User: A tryptophan on a strand, with aromatic and acidic residues around it, marks this site on a DUF6984 family protein from Hymenobacter. The binder is a nanobody, and both chains are numbered sequentially, without antibody numbering.

Target: MSRPLTAKEHFLVTLLLTGTAYADQLLPCLSEQRVTEMGDGSMGSVQFYPPSVNAERRFGDAVAEVWLKDEDGMSVLVTLLVDQHGQLHELDVWKVDFSPTVNLQIPSCN

Starting nanobody: EVQLVESGGGVVQPGGSLRLSCVASRIGFRLIFTAWYRQTPGNQRDWLATIPRSGETYYADSVKGRFTVSRDNAKNTVYLQMNSLRPEDTALYYCRDKRPYYWGQGTLVTVSS

Backbone model:
Amino acid sequence: MSRPLTAKEHFLVTLLLTGTAYADQLLPCLSEQRVTEMGDGSMGSVQFYPPSVNAERRFGDAVAEVWLKDEDGMSVLVTLLVDQHGQLHELDVWKVDFSPTVNLQIPSCN
Amino acid sequence: EVQLVESGGGVVQPGGSLRLSCVASRIGFRLIFTAWYRQTPGNQRDWLATIPRSGETYYADSVKGRFTVSRDNAKNTVYLQMNSLRPEDTALYYCRDKRPYYWGQGTLVTVSS
Repeated sequence: MSRPLTAKEHFLVTLLLTGTAYADQLLPCLSEQRVTEMGDGSMGSVQFYPPSVNAERRFGDAVAEVWLKDEDGMSVLVTLLVDQHGQLHELDVWKVDFSPTVNLQIPSCN
Repeated sequence: EVQLVESGGGVVQPGGSLRLSCVASRIGFRLIFTAWYRQTPGNQRDWLATIPRSGETYYADSVKGRFTVSRDNAKNTVYLQMNSLRPEDTALYYCRDKRPYYWGQGTLVTVSS
């Protein structure tokens, strides 16, 4: 059920963490992170595993966000959230019309 | 299970206005990413407007300038203000949050003289 970050997810989390107060703590740990896919209609959101304890679904604390484009030209907002302890919580992928993500275009992806 | 409930529909004349409301059925469910759609019989649902976590709003070209989506966090309610209504705006209107993956019953808007 849980899996490591994909290359795209790893890059997105790195991009979002860079320059935040969380970078020094969280960037070195990314290769060890595991996620589960969320039921968001295939937009691509993932929750960091294991999920925070006692959690009702909450907003989480958004630490950074970036606007990207999907292959079909639709705008996608990617947001990184941390829990109340400052640990990775969610990589939220929101496509403006809620349709499935086809191929998210990442400007610096190698 | 969480459902979103639409209200505020009705019959108006062309040029009129209506304000639709979208609320969650379960206490404690916060509306974060909410989108409005409409549907006529035999057609798929058309996206109209979205208000994301940031509050920056997005609109389909067909309604830009006439419709406004907004959110009242204290009431956990999302609104669609519809102005300058036209007969082609007649439809069943739905709201949807990013993660309740179910469609509600919708609220009917009829624009006719």

Reply: That tryptophan is the target's W94, which the nanobody meets with all three CDRs. Every structure and outcome here is computed and would need experiments to confirm it.

User: Does R99N, in CDR3, make this a weaker binder?

Reply: Not weaker, just about equivalent in the prediction. R99 forms salt bridges with the target's E90 and D92 but lies near its like-charged R57, so the effects may offset. The variant's placement is uncertain, and the starting design remains the running best.

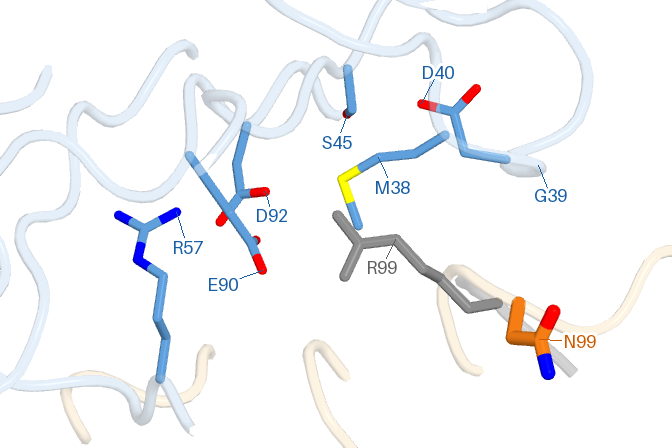
R99N near target R57, E90 and D92, with old side chains gray, new ones orange and target residues blue. The close-ups each come from a single predicted structure, whose polar contacts are dashed; the discussion ignores those that don't recur across predictions.

User: Does A35E, in CDR1, bind more tightly or more loosely?

Reply: More loosely, as modelled. A35 rests against the target's F98. The variant has no reliable pose, but a larger, charged side chain plausibly suits that aromatic neighbor poorly.

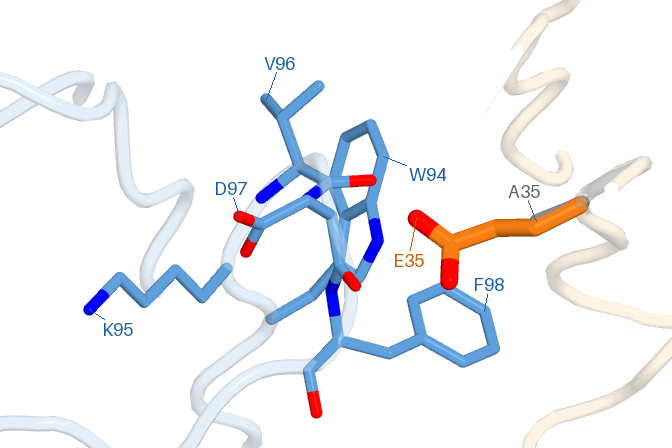
A35E overlaid on the earlier pose, near target D97 and F98.

User: Does Y58F/Y101N strengthen, weaken or preserve binding?

Reply: It preserves it, by this estimate. In CDR2, F58 keeps the target's W67 and V96 and trades W94 for S75. In CDR3, N101 loses the tyrosine's contact with target G41. The separate effects are unresolved.

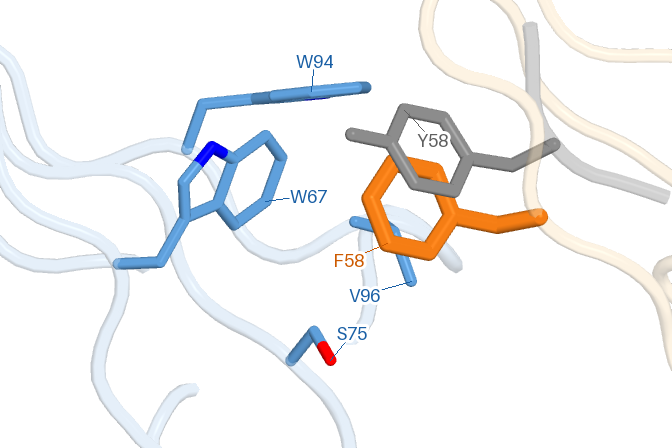
Y58F beside target W67, S75, W94 and V96.

User: Say whether F33L/P52E hurts or helps.

Reply: It hurts predicted binding. F33 in CDR1 and P52 in CDR2 both lie against the target's W94, and F33 also touches its D92. Losing a ring or adding charge there could be responsible, but the variant cannot be placed with confidence.

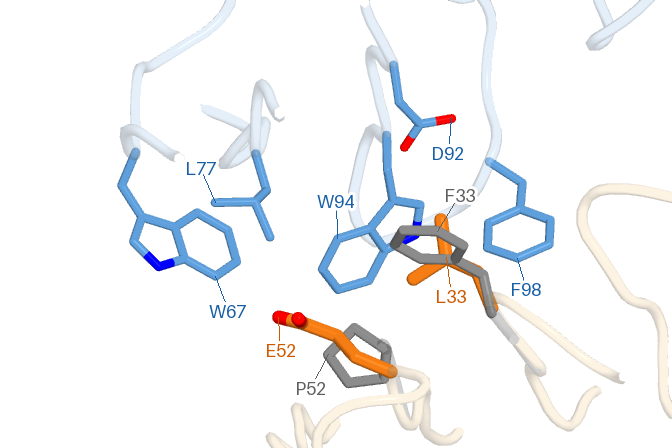
F33L/P52E overlaid on the earlier pose, around target D92 and W94.

User: Is T50D good or bad news?

Reply: Bad news for predicted binding. T50, in CDR2, touches the target's W94 and hydrogen-bonds to its V96 backbone. No dependable pose emerges, though aspartate would lack threonine's methyl and hydroxyl and could be costly to bury.

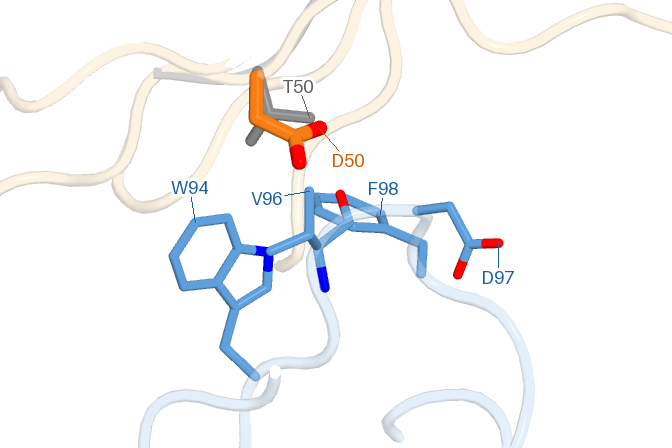
T50D overlaid on the earlier pose, near target W94 and V96.

User: Is R99H likely to strengthen binding?

Reply: No, the prediction is roughly neutral. Histidine gives up the salt bridges and only grazes target D92. The nanobody shifts: its framework Y37 and W47 gain contacts with the target's W94 while P52 loses one, perhaps balancing out.

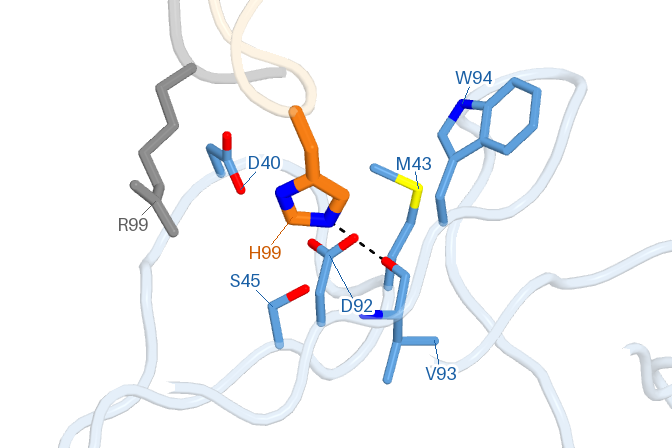
R99H near target D92, with the old binder overlaid on the new pose.

User: Does Y58W make it a weaker binder?

Reply: No, it is computed to be about equal. The larger ring meets the same target residues, W67, W94 and V96, so extra bulk apparently adds little.

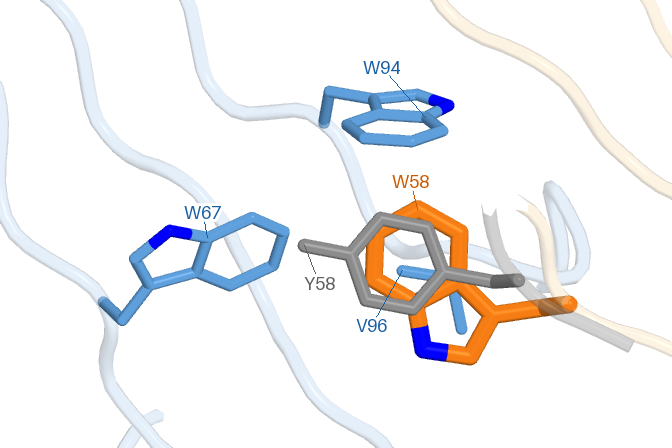
Y58W against target W67, W94 and V96.

User: Is binding tighter or looser with P52V?

Reply: Neither; predicted binding is much the same. Valine leaves the target's W94 and just brushes its L77, suggesting that proline's contact is dispensable here.

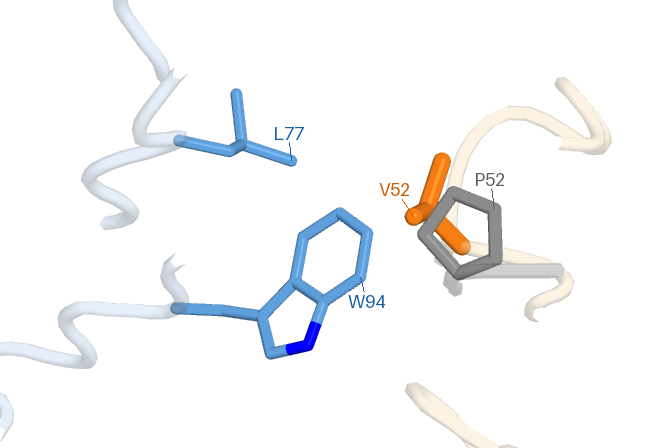
P52V near target L77 and W94.

User: What is your estimate for F33H/K98R?

Reply: It greatly strengthens predicted binding and becomes the running best. H33 stays against the target's W94 but leaves D92. In CDR3, R98 retains lysine's salt bridges to target D40 and D92 and hydrogen bond to S45. Elsewhere, the nanobody's R53 pairs with target E65, P52 reaches W67 and T50 gains V96. Arginine's broad charged group may suit the two aspartates, but this round cannot divide the credit.

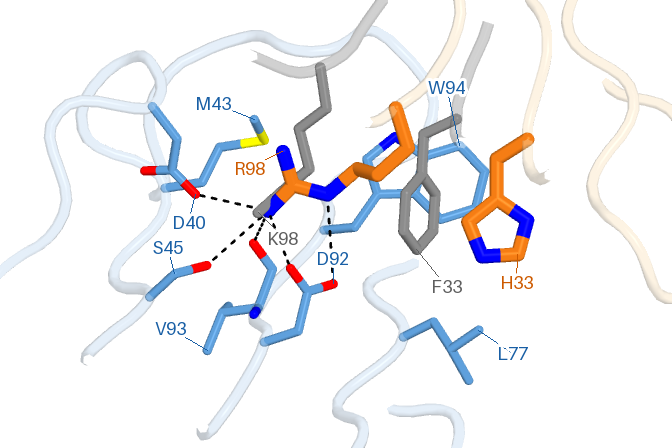
F33H/K98R near target D40, S45, D92 and W94.

User: Does Y101M hurt or help?

Reply: Neither, by prediction. Tyrosine has no lasting target contact in the running best, and methionine finds none either.

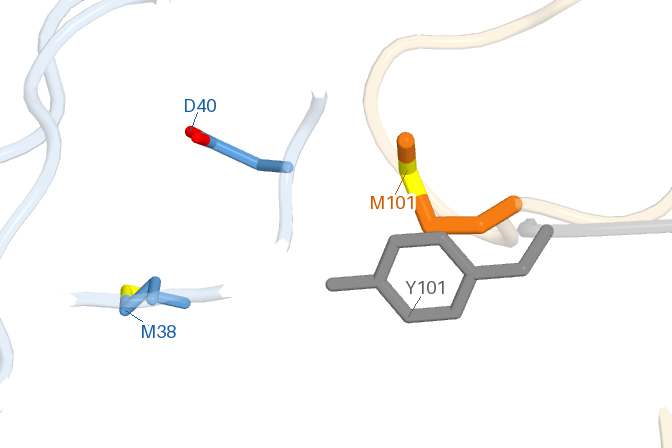
Y101M with target M38 and D40.

User: Is Y58F on its own good or bad news?

Reply: Good news: predicted binding improves, so it joins F33H/K98R in the running best. Y58 now touches the target's S75 and V96, and phenylalanine adds W67. Shedding the hydroxyl may let the ring settle against this largely nonpolar patch. The earlier neutral result involved a different background and a second substitution.

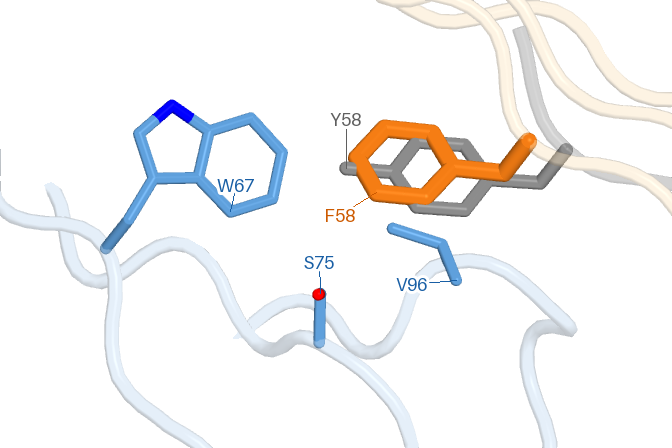
Y58F against target W67, S75 and V96.

User: Is A35E likely to strengthen this version?

Reply: No, it is expected to weaken binding severely. Alanine still sits against the target's F98, and the glutamate variant again has no trustworthy pose. Losses in both backgrounds suggest little tolerance for a bulky acid here.

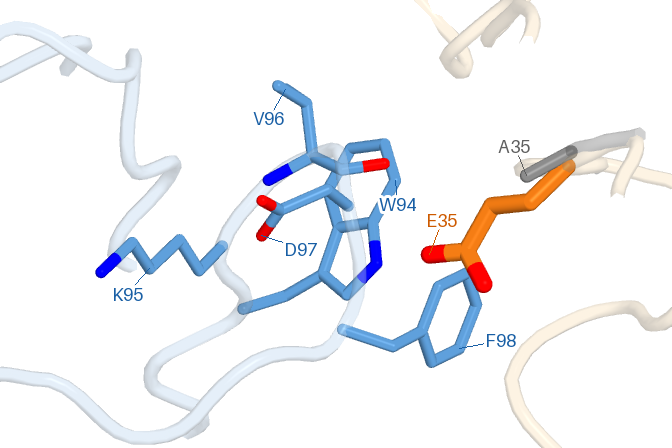
A35E overlaid on the running best's pose, near target D97 and F98.

User: Does the reversal R98K make it a weaker binder?

Reply: Yes, weaker in the model. Lysine keeps the target's D92 and W94 but loses the D40 salt bridge, the hydrogen bonds to S45 and the V93 backbone, and contact with F59. This isolates a contribution from arginine, probably its ability to engage several partners at once.

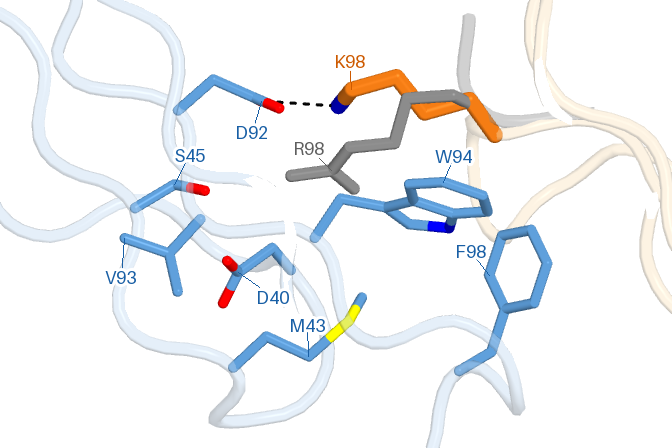
R98K among target D40, S45, D92, V93 and W94.

User: Does R99L/Y101N bind more tightly or more loosely?

Reply: Far more loosely, as computed. Leucine cannot make the hydrogen bond that R99 now gives the target's R57 backbone. Both new side chains only skim the target loop around G39, and the nanobody's R98 loses target F59. Earlier substitutions at both positions were tolerated, so the cause remains unclear.

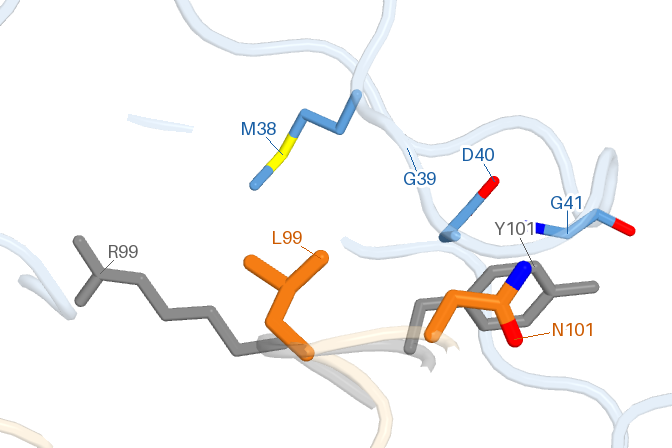
R99L/Y101N near target M38 to G41, with the old binder overlaid on the new pose.

User: Does Y101R strengthen, weaken or preserve binding?

Reply: It preserves it, by this estimate. Arginine hydrogen-bonds to the backbone of target G39, which tyrosine only grazes. A bond at the interface's edge may gain little over bonding to water.

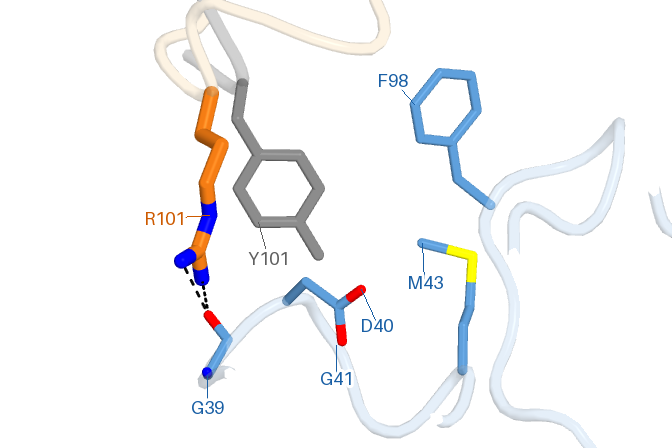
Y101R beside target G39 and D40.

User: Say whether I32F/Y101Q hurts or helps.

Reply: It hurts, in the prediction. I32, in CDR1, lies against the target's F59, whereas phenylalanine only brushes its L81. Q101 reaches target F98 and R99 pairs with target E90, but R98 also loses F59. Reduced packing on F59 may be the cost, though neither substitution is isolated.

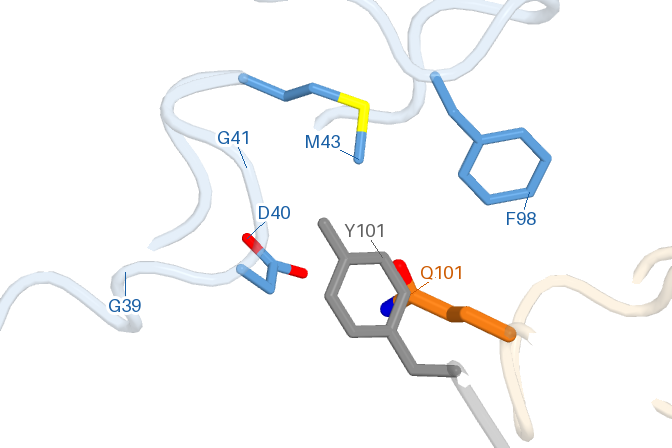
Y101Q near target G39 and F98.

User: Is P52D/R98P good or bad news?

Reply: Very bad news for predicted binding, with no reliable pose. Aspartate puts charge where P52 meets the target's W67 and W94, while proline removes R98's salt bridges and side-chain hydrogen bonds and constrains CDR3. Either could contribute.

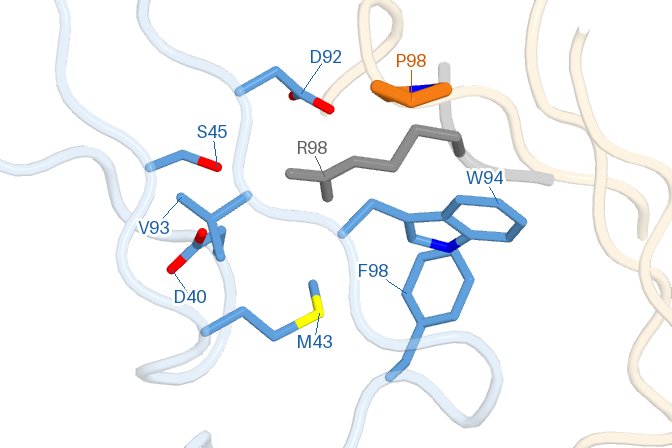
R98P near target D40, S45, D92 and W94.

User: Which design is best overall, and what does this target want?

Reply: The best carries F33H/Y58F/K98R. It is predicted to bind far better than the start, with moderate confidence in the modelled interface.

Final nanobody: EVQLVESGGGVVQPGGSLRLSCVASRIGFRLIHTAWYRQTPGNQRDWLATIPRSGETFYADSVKGRFTVSRDNAKNTVYLQMNSLRPEDTALYYCRDRRPYYWGQGTLVTVSS

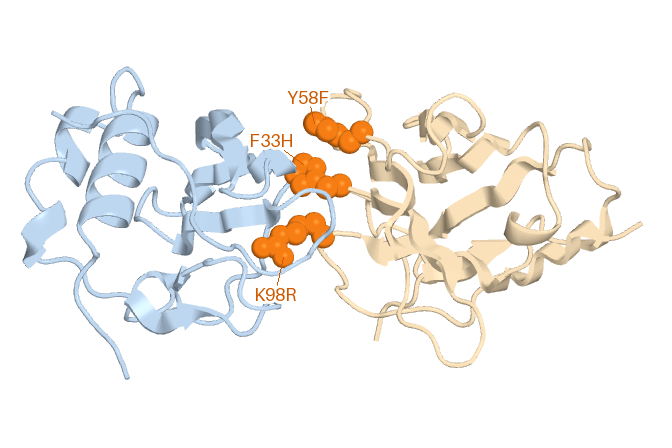
The final complex, with the target pale blue, the binder pale orange and substituted side chains as orange spheres.

The predictions favor arginine at binder position 98, bridging the target's D40 and D92 and bonding to S45, and phenylalanine at 58, against the target's W67 and V96. The binder's H33, T50 and P52 surround target W94, although histidine's own benefit is unproven and valine at 52 is tolerated in the starting design. The favored design also keeps small A35 against target F98, I32 against target F59, and R53 paired with target E65.

Binder position 101 accepts methionine or arginine without predicted gain, and 99 tolerates asparagine or histidine in the starting design. The predictions argue against R99L/Y101N and I32F/Y101Q, and against acids beside the target's aromatic residues: at binder positions 35 and 50, and possibly at 52, where they appear only alongside another substitution.